# Designing a nanobody against a DUF2334 domain-containing protein

The target is a DUF2334 domain-containing protein from Actinomycetota.

Target sequence: MTTVAADRVAVTLHDITPSSFGRIALVRDWLDDLGVERATLLVVPASDLHPLQDHSEPLVAWLEERRARGDVIAQQGLRNRCDRRPSRLGRARGGMLGIDPAAEFAYLSPSETSRAVEAGWRILRLAGLEPSGFVAPGYAYTQALHAVLSRRFAWWAGSQRLYGPGSPADGTPLAAPVELGARPAHRCGLLNALRRHRSEPQAGELLRLDLRTGGLDARRDVVAVEQLLGVRHRTAVTLDELELSARPSAA

Starting nanobody, numbered sequentially along the chain: QVQLQESGGGLEQAGDSLRLSCAASGLISSNSATGWFRQAPGKEREFVAYINTNRGYTYYTNSVKGRFTISRDNAKNTVYLQMNSLKPEDTAVYYCARRERNRYGFFSESFLYWGQGTQVTVSS

Co-folded model of the target and the binder:
């Protein structure tokens, strides 16, 4: 009586901005050729000084086309960088703005957090994109961020948890992603994922793959992704499609 | 089979401009992209610029951003590279190439068809 669950892959493209668009579009075409029919696209609403309010740009048109074909749009932070003032010990250095995206929300008050999330959401809505979910830069969440996101988004994702309004406070367990472009240690994760998936079928397995354009500069990593995705057929899913609430083992 | 022919190379002084052309003939594959590569003496061929056929999306290596512009004329199956503010470091043989399907990257191995190359020399 047990149904066989299909193997799944959740590919998430990070750091989508006007400046990264050309390379992101190339990566997305490549993923189409590898059979990734649906992906989650993380758009940074106010990167640099070029907000998405100019609707004549090819990025917005491209995002609309991808959404029509089944991709989903989610908000990635606001600027994908930290604007924090240095601590007293750090002020002599003149500020290190934009160095660590994971700190974008770490030093914000609850009201500053709310304003940043709402600003990004409004920018994307005015561009006609209407994000269904949110991902914090570096998967770095604060209590204030969780509270604000629960009022705005259908989901938001951490590295090992999926959250949403009405879900458990700790979120629903989620497979850790294989991340490319974040840190050098992620190459070990790619190689381990490749070894695990080469010849052993695993019913219902979810492979998460996080791609940043910088993570595909090495030929070895590109080939490894192609092998990983080409060895076994997986149903491509978006983060929207993942189950938000932990269902208890009631039966 | 696609055949590619570069033209427009020459000798220029630093600060000058030059426009390269890449004309394609034969069977033109769908969903293709054209890249420009260059090879200086004694060095490996390196990526310069990329444009896809259908949407015109472009990408540039960092050393040429803001100085070079890639464009296309699909009716003539021709891709152009406008090179402004030339530097001596731009001296190389420039090749156009079309991308092999189902491959990602700006590595020469990802491109199936290549032109013969055109020499660009920039003097101080």
């Amino acid at each position: 009586m047990t149904t066989v669950a299909a193997d799944r892959v959740a590919v998430t493209l990070h750091d989508i901005t006007p400046s990264s668009f050309g390379r992101i579009a190339l990566v997305r075409d490549w993923l189409d050729d590898l059979g990734v029919e649906r992906a989650t696209l993380l758009v940074v609403p106010a990167s640099d000084l070029h907000p998405l309010q100019d609707h004549s740009e090819p990025l917005v048109a491209w995002l609309e086309e991808r959404r029509a074909r089944g991709d989903v749009i989610a908000q990635q932070g606001l600027r994908n960088r930290c604007d924090r003032r240095p601590s007293r010990l750090g002020r002599a250095r003149g500020g290190m703005l934009g160095i660590d995206p994971a700190a974008e929300f770490a030093y914000l008050s609850p009201s500053e957090t709310s304003r940043a999330v709402e600003a990004g959401w409004r920018i994307l809505r005015l561009a006609g994109l209407e994000p269904s979910g949110f991902v914090a830069p570096g998967y770095a969440y604060t209590q204030a961020l969780h509270a604000v996101l629960s009022r705005r988004f259908a989901w938001w994702a951490g590295s090992q948890r999926l959250y949403g309004p009405g879900s458990p406070a700790d979120g629903t367990p989620l497979a850790a992603p294989v991340e490319l472009g974040a840190r050098p240690a992620h190459r070990c994760g790619l190689l381990n994922a490749l070894r695990r998936h080469r010849s052993e079928p695993q019913a219902g397995e979810l492979l998460r793959l996080d791609l940043r354009t910088g993570g595909l500069d090495a030929r070895r990593d590109v080939v490894a992704v192609e092998q990983l995705l080409g060895v076994r057929h997986r149903t491509a899913v978006t983060l929207d499609e993942l189950e938000l609430s932990a269902r208890p083992s009631a039966a | 089979q696609v055949q590619l022919q570069e033209s427009g190379g020459g000798l220029e002084q630093a600060g000058d401009s030059l426009r390269l052309s890449c004309a394609a003939s034969g069977l033109i594959s769908s969903n293709s992209a054209t890249g420009w590569f260059r090879q200086a003496p004694g060095k490996e061929r390196e990526f310069v610029a990329y444009i896809n056929t259908n949407r015109g999306y472009t990408y540039y290596t960092n050393s040429v951003k803001g100085r070079f512009t890639i464009s296309r004329d699909n009716a003539k199956n021709t891709v152009y590279l406008q090179m402004n503010s030339l530097k001596p470091e731009d001296t190389a043989v420039y090749y156009c190439a079309r991308r092999e399907r189902n491959r990602y990257g700006f590595f020469s191995e990802s491109f199936l068809y290549w032109g013969q190359g055109t020499q660009v020399t920039v003097s101080s």

All structures and effects described here come from comparing computed models of the complex, and none has been measured.

## Candidate 1: p.Arg55Lys/p.Phe107Thr

Owing to p.Arg55Lys/p.Phe107Thr, the complex is predicted to weaken. One change shortens a positive side chain in the binder's CDR2 loop, and the other replaces an aromatic ring in CDR3 with a small polar group. Neither the starting design nor this candidate docks reliably, so contacts cannot explain the difference. The starting design remains the current lead.

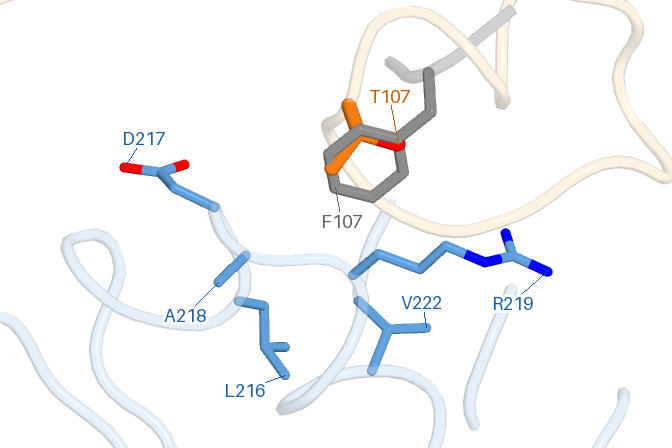
Binder change p.Phe107Thr with target Leu216, Asp217, Arg219 and Val222; close-ups show the old side chain in gray, the new one in orange and target residues in blue. These views use one predicted model apiece and draw its polar contacts as dashes; the text goes by what most predictions agree on, which may be fewer bonds.

## Candidate 2: p.Thr58His/p.Asn102Gly

After p.Thr58His/p.Asn102Gly, the binder is expected to gain affinity over the current lead. A credible binding pose emerges, in which the backbone of Gly102 in CDR3 hydrogen-bonds to target Asp33, while His58 in CDR2 only grazes target Gly22. Glycine has no side chain and allows unusual backbone angles, which may let the loop approach the target helix closely. The two effects cannot be separated, and both changes are carried forward.

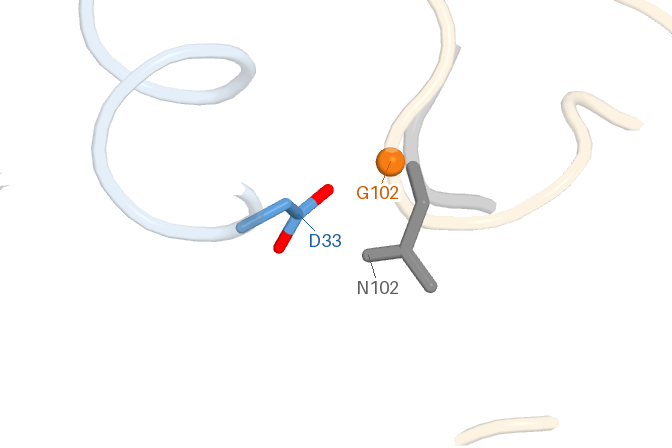
Binder change p.Asn102Gly with target Asp33.

## Candidate 3: p.Tyr57Lys/p.Arg103His/p.Phe106Gly

If the binder carries p.Tyr57Lys/p.Arg103His/p.Phe106Gly, it is predicted to bind much less strongly. In the current lead, Tyr57 rests on target Ala25 and Phe106 lies against target Arg23 and Leu26. Both rings are removed, and the model no longer settles on a pose. Replacing binder Arg103 could ease repulsion from nearby target Arg219, but any such benefit is plausibly outweighed by the lost packing. The candidate is dropped.

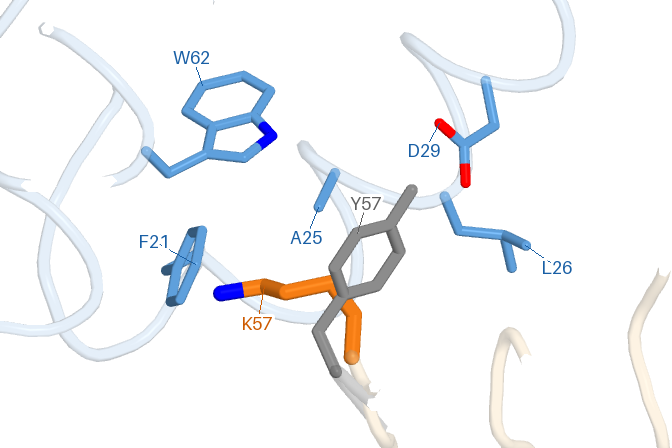
Binder change p.Tyr57Lys, laid onto the earlier design's pose, with target Phe21, Ala25, Leu26, Asp29 and Trp62.

## Candidate 4: p.Gly102Ser/p.Tyr104Phe

The model says p.Gly102Ser/p.Tyr104Phe weakens the interface. In the current lead, Tyr104 hydrogen-bonds to target Arg23 and sits in a hydrophobic patch formed by target Leu26, Val27, Trp30, Leu216 and Val222. Phenylalanine keeps the ring without its hydroxyl, and serine adds a side chain where the binder backbone meets target Asp33. The pose becomes uncertain, so either change could be responsible. Neither is kept.

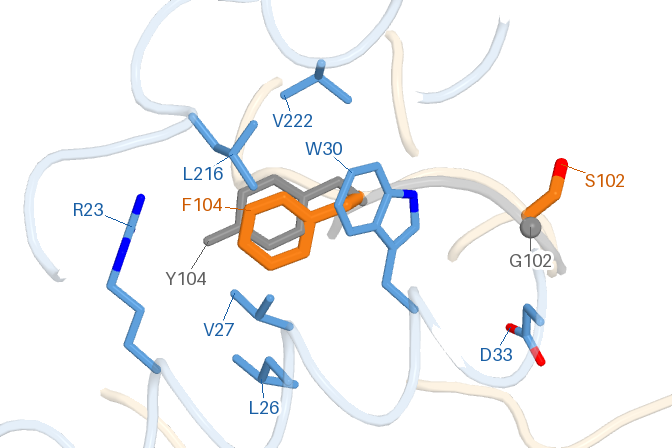
Binder changes p.Gly102Ser/p.Tyr104Phe with target Arg23, Leu26, Val27, Trp30, Asp33, Leu216 and Val222.

## Candidate 5: p.Gly105Pro/p.Glu109Asp

With p.Gly105Pro/p.Glu109Asp applied, predicted binding is enhanced. Binder Gly105 hardly reaches target Leu26, whereas proline packs against both that leucine and Trp30, and may also stiffen CDR3. Binder Glu109 merely leans on target Arg219, but the shorter aspartate forms a salt bridge with it.

Binder Tyr104 also gains a hydrogen bond to the backbone of target Leu216, while losing its packing on target Leu26 and Val27. Both new side chains make chemically sensible contacts, and the pair enters the current lead.

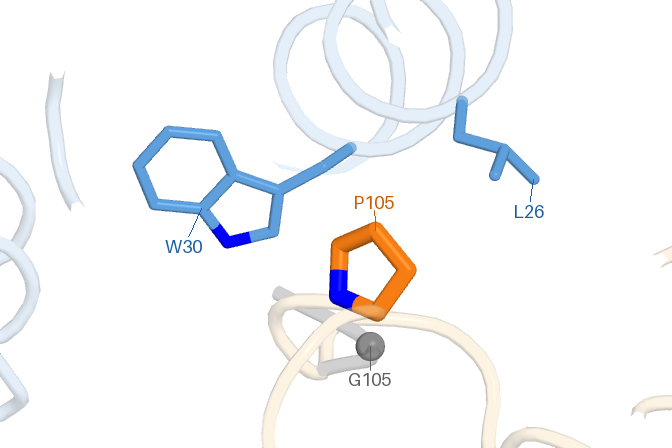
Binder change p.Gly105Pro with target Leu26 and Trp30.

## Candidate 6: p.Arg99Lys/p.Ser108Val

Consider p.Arg99Lys/p.Ser108Val, both in CDR3. Relative to the current lead, computed affinity is raised. The contacts offer little explanation: the salt bridge from binder Arg99 to target Asp33 fades to a marginal contact with lysine, and position 108 has no stable target partner before or after. Nearby, binder Phe106 picks up target Val27, and Tyr104 loses its hydrogen bond to target Arg23. An effect on loop shape is possible. Both changes are retained.

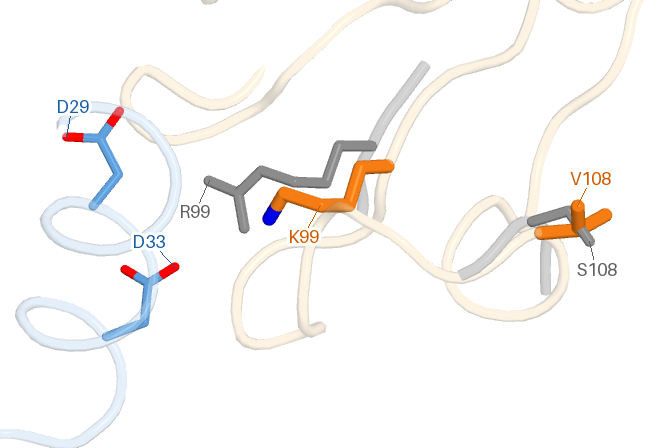
Binder changes p.Arg99Lys/p.Ser108Val with target Asp29 and Asp33.

## Candidate 7: p.Tyr104Phe/p.Phe107Tyr

Owing to p.Tyr104Phe/p.Phe107Tyr, the modelled complex weakens. The pair effectively moves a hydroxyl from one CDR3 ring to another. Phe104 keeps the hydrophobic contacts of tyrosine but gives up the hydrogen bond to the backbone of target Leu216. Tyr107 gains one to the backbone of target Arg219 and still packs on Arg219 and Val222, though no longer on Asp217. Binder Phe106 also slips off target Val27. The exchange apparently does not pay in this setting, and the current lead stands.

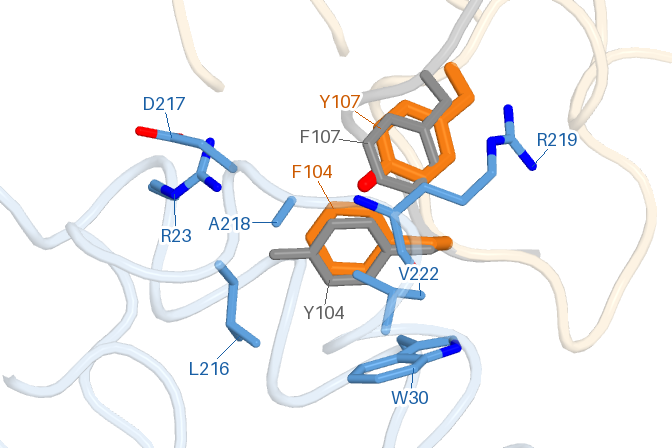
Binder changes p.Tyr104Phe/p.Phe107Tyr with target Trp30, Leu216, Asp217, Arg219 and Val222.

## Candidate 8: p.Tyr50Phe/p.Tyr104Asn

After p.Tyr50Phe/p.Tyr104Asn, the binder shows a predicted loss in affinity. Position 50 in CDR2 packs on target Leu26 with either ring. Asn104 still meets target Trp30 and Val222, but loses Val27 and Leu216, including the backbone hydrogen bond. Binder Arg55 also stops packing on target Glu65. A small polar amide is a poor filler for a hydrophobic patch, making position 104 the likelier cause. The pair is discarded.

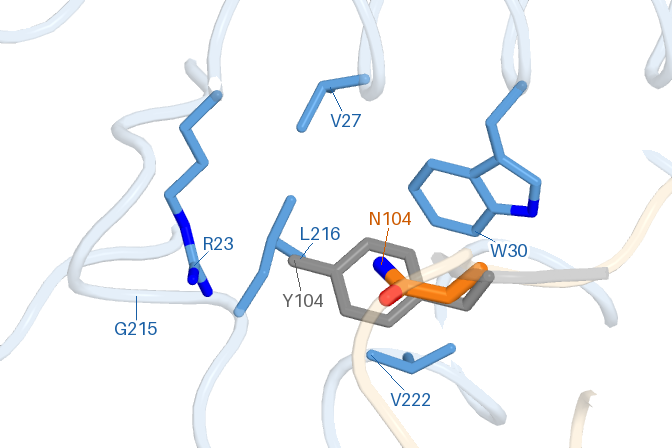
Binder change p.Tyr104Asn with target Val27, Trp30, Leu216 and Val222.

## Candidate 9: p.Arg103Lys/p.Phe106Met

If the binder receives p.Arg103Lys/p.Phe106Met, it is expected to bind less strongly. Lys103, like the arginine before it, makes only glancing contacts. Phe106 packs on target Arg23, Leu26 and Val27, whereas the flexible methionine just brushes Arg23.

There are gains elsewhere, including a salt bridge from binder Lys99 to target Asp33 and a hydrogen bond from binder Tyr104 to target Arg23, while binder Arg55 loses packing on target Glu65. Reduced packing at 106 may contribute to the result, but is not tested alone. The current lead is unchanged.

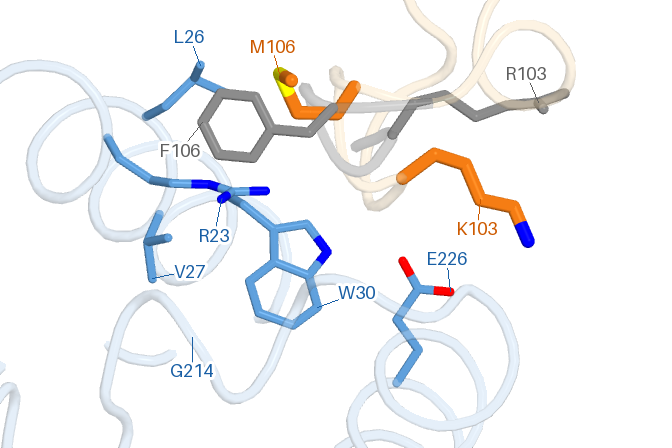
Binder changes p.Arg103Lys/p.Phe106Met with target Arg23, Leu26, Val27, Trp30 and Glu226.

## Candidate 10: p.Tyr57Trp/p.Arg103Val

According to the model, p.Tyr57Trp/p.Arg103Val weakens the interface. Binder Tyr57 packs on target Phe21, Ala25 and Trp62 and hydrogen-bonds to Glu65. Tryptophan keeps that packing and adds target Ala61, but loses the hydrogen bond. Val103 skims target Trp30 as arginine does, without the positive charge. Binder Pro105 comes away from target Trp30, although Tyr104 regains its bond to target Arg23. The larger ring brings no net benefit in this pairing, and neither change is kept.

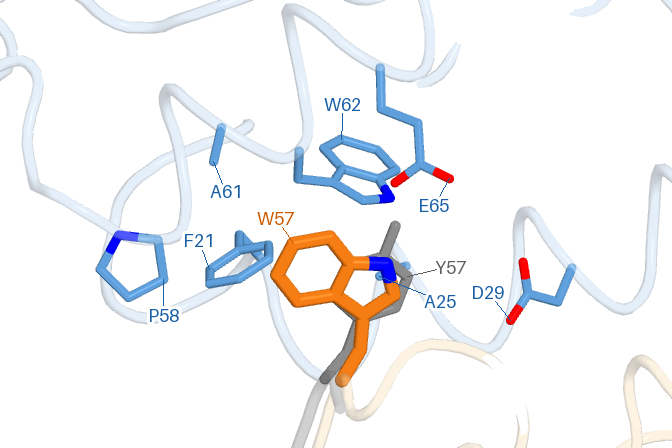
Binder change p.Tyr57Trp with target Phe21, Ala25, Ala61, Trp62 and Glu65.

## Candidate 11: p.Tyr57Phe/p.Tyr104Phe/p.Phe107Tyr

With p.Tyr57Phe/p.Tyr104Phe/p.Phe107Tyr applied, binding is predicted to be enhanced. This is candidate 7 plus p.Tyr57Phe, so removing the hydroxyl at 57 is what turns the outcome around in this background. Phe57 leaves target Phe21, Trp62 and Glu65 and lies on Ala25 and Leu26. Binder Arg55 releases target Glu65 too.

In CDR3, Phe104 trades its bond to target Leu216 for packing on Leu26 and a hydrogen bond from its own backbone to target Glu226. Tyr107 hydrogen-bonds to the backbones of target Leu216 and Arg219. Binder Lys99 bridges to target Asp33, and the Gly102 backbone bonds to target Trp30, although Pro105 loses its packing there. Freeing CDR2 from target Glu65 may let both loops seat better. All three changes join the current lead.

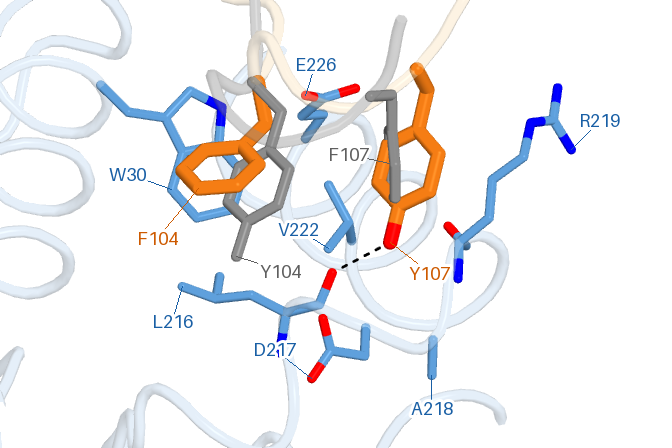
Binder changes p.Tyr104Phe/p.Phe107Tyr with target Trp30, Leu216, Arg219, Val222 and Glu226.

## Candidate 12: p.Phe57Leu/p.Phe104Tyr

Consider p.Phe57Leu/p.Phe104Tyr. Predicted affinity is sharply lowered relative to the current lead. Leu57 keeps the contacts with target Ala25 and Leu26 and adds Asp29, so no obvious gap opens there. Tyr104 hydrogen-bonds to target Arg23 but stops packing on Leu26 and Val27. The hydroxyl may hold the ring away from part of the hydrophobic patch, although losing the aromatic ring at 57 could also matter. The candidate is set aside.

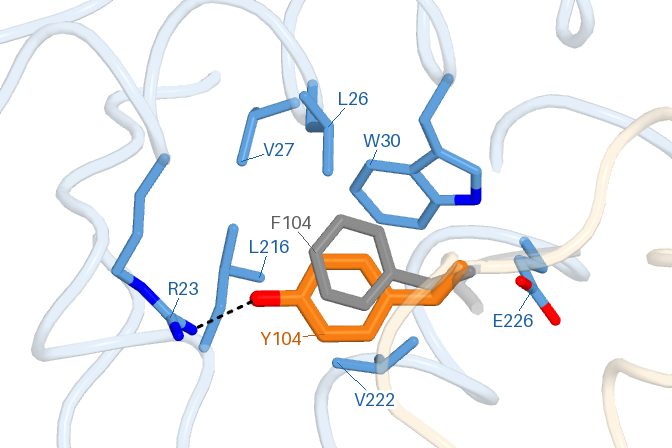
Binder change p.Phe104Tyr with target Arg23, Leu26, Val27, Trp30, Leu216 and Val222.

## Candidate 13: p.Arg101Tyr/p.Phe104Tyr

Owing to p.Arg101Tyr/p.Phe104Tyr, the complex is computed to weaken greatly. Tyr101 in CDR3 still packs on target Asp33 but cannot reproduce arginine's salt bridge. Tyr104 again bonds to target Arg23 at the expense of Leu26 and Val27, and binder Pro105 loses target Leu26 as well. Two large losses sharing p.Phe104Tyr suggest that the current lead prefers phenylalanine there, though each includes a second change. Neither change is adopted.

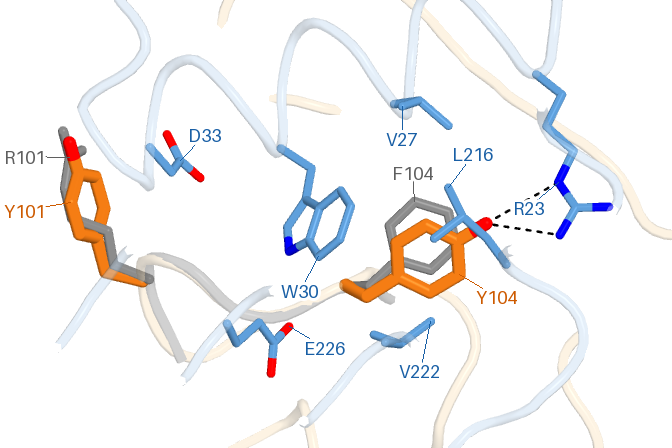
Binder changes p.Arg101Tyr/p.Phe104Tyr with target Arg23, Val27, Trp30, Asp33 and Val222.

## Candidate 14: p.Phe106Ile/p.Phe111Tyr

After p.Phe106Ile/p.Phe111Tyr, the binder shows a modelled gain in affinity. The changed CDR3 residues do not account for it directly: Ile106 only grazes target Arg23 and Leu26, where phenylalanine packs, and position 111 has no lasting target contact with either ring.

The new contacts are in CDR2, where Arg55 hydrogen-bonds to the backbone of target Asp29 and packs on Asp32, and Phe57 reaches target Asp29. Binder Tyr50, Tyr59 and Arg101 each give up some packing. The binder may be shifting toward the acidic stretch of the helix. Since methionine also loosens position 106 and accompanies a loss in candidate 9, less packing there cannot by itself explain either result. Both changes are carried forward.

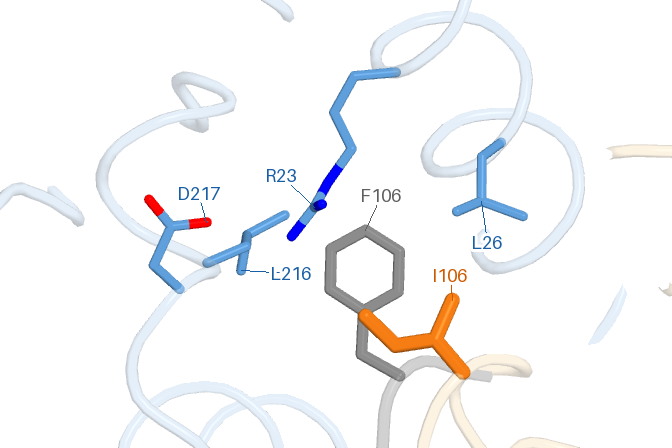
Binder change p.Phe106Ile with target Arg23, Leu26, Leu216 and Asp217.

## Candidate 15: p.Tyr59Ala/p.Gly102Asn

If the binder is altered by p.Tyr59Ala/p.Gly102Asn, it is predicted to bind less strongly. Tyr59 in CDR2 covers target Gly22 and Leu26, while alanine scarcely reaches the leucine. Asn102 packs on target Leu34 but forfeits glycine's backbone hydrogen bonds to Trp30 and Asp33. Binder Tyr50 also loses its hydrogen bond to target Asp29. Both changes remove contacts, so either may carry the cost, and the current lead stays.

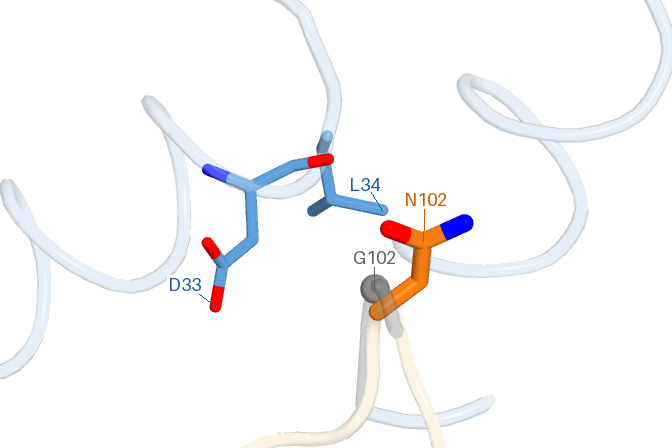
Binder change p.Gly102Asn with target Asp33 and Leu34.

## Candidate 16: p.Gly102Arg/p.Phe104Lys

The model indicates that p.Gly102Arg/p.Phe104Lys weakens the interface. Arg102 reaches target Leu34 and Gly230, but the backbone bonds to Trp30 and Asp33 again disappear. Lys104 retains packing on target Leu26, Trp30 and Val222, yet loses Arg23 and Val27 and brings a charge to a hydrophobic patch. Binder Tyr50 and Asn52 both lose hydrogen bonds to target Asp29.

Serine, asparagine and arginine at 102 all appear in losing candidates, consistent with a need for close backbone approach, though none is tested alone. The pair is not kept.

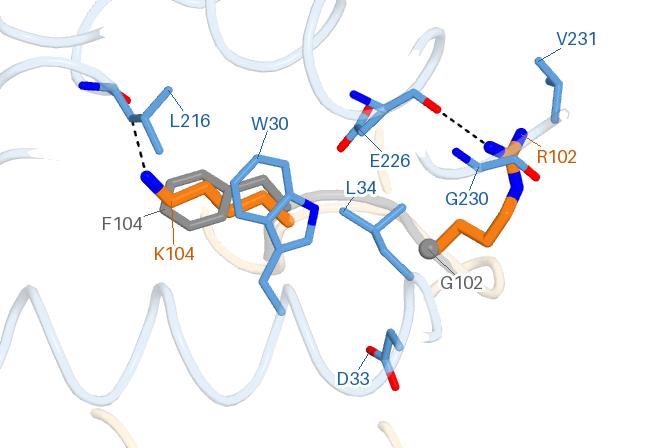
Binder changes p.Gly102Arg/p.Phe104Lys with target Trp30, Asp33, Leu34, Glu226 and Gly230.

## Candidate 17: p.Lys99His/p.Pro105Arg

With p.Lys99His/p.Pro105Arg applied, predicted binding is greatly reduced. His99, shorter and mostly neutral, loses lysine's salt bridge to target Asp33. Arg105 forms salt bridges with target Asp29 and Asp33, but abandons proline's packing on Leu26. Binder Gly102 loses both backbone hydrogen bonds, and Arg55 stops packing on target Asp32, although binder Tyr50 and Ile106 pick up target Leu26. The new charge pairs do not compensate, perhaps because proline helps hold CDR3 in shape. The candidate is dropped.

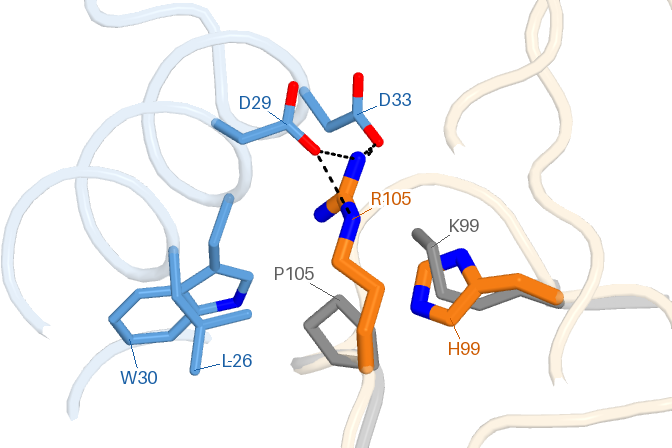
Binder changes p.Lys99His/p.Pro105Arg with target Leu26, Asp29, Trp30 and Asp33.

## The resulting design

Candidate 14 is the best design overall. It is predicted to bind far better than the starting nanobody, with a confidently modelled interface.

Its sequence: QVQLQESGGGLEQAGDSLRLSCAASGLISSNSATGWFRQAPGKEREFVAYINTNRGFHYYTNSVKGRFTISRDNAKNTVYLQMNSLKPEDTAVYYCARKERGRFPIYVDSYLYWGQGTQVTVSS

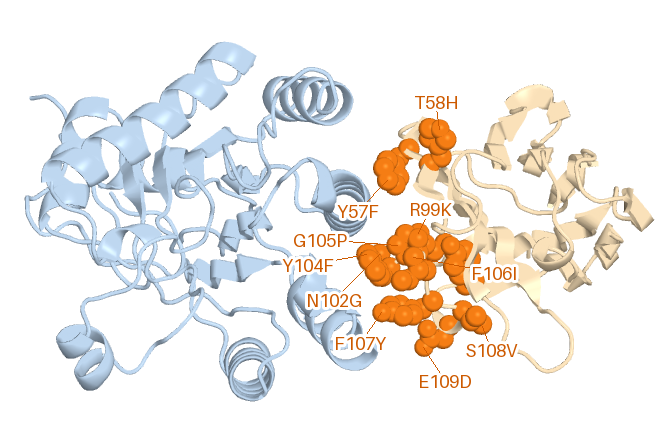
The whole final complex, with the target in pale blue, the binder in pale orange and side chains that differ from the start as orange spheres.

## What this target wants from a binder

The predictions favor hydrophobic cover for the helical surface around target Leu26, Val27, Trp30 and Val222. Binder Phe104 sits at its centre, with Pro105 on target Leu26 and the rings of Phe57 and Tyr59 extending the cover to target Ala25 and Gly22. Phenylalanine is preferred to tyrosine at 57, at least alongside Phe104 and Tyr107.

Around this core, the models favor complementary polar groups. Binder Arg55 pairs with target Asp29, Asp32 and Asp33, binder Lys99 with target Asp33, and binder Tyr50 and Asn52 hydrogen-bond to target Asp29. Glycine at 102 lets the backbone bond to target Trp30 and Asp33. On the other flank, binder Tyr107 packs on target Arg219 and Val222 and bonds to the Leu216 backbone, while binder Asp109 pairs with target Arg219. Binder Arg103 bridges to target Glu226, despite lying near the like-charged Arg219.

The predictions disfavor a side chain at 102, a small polar or charged residue at 104, a return to tyrosine there once Phe57 and Tyr107 are in place, and arginine in place of Pro105. They also lean against removing the rings at 57 and 59 or the positive charges at 99, 101 and 103. Most of these preferences rest on changes made together, so they are best supported in combination.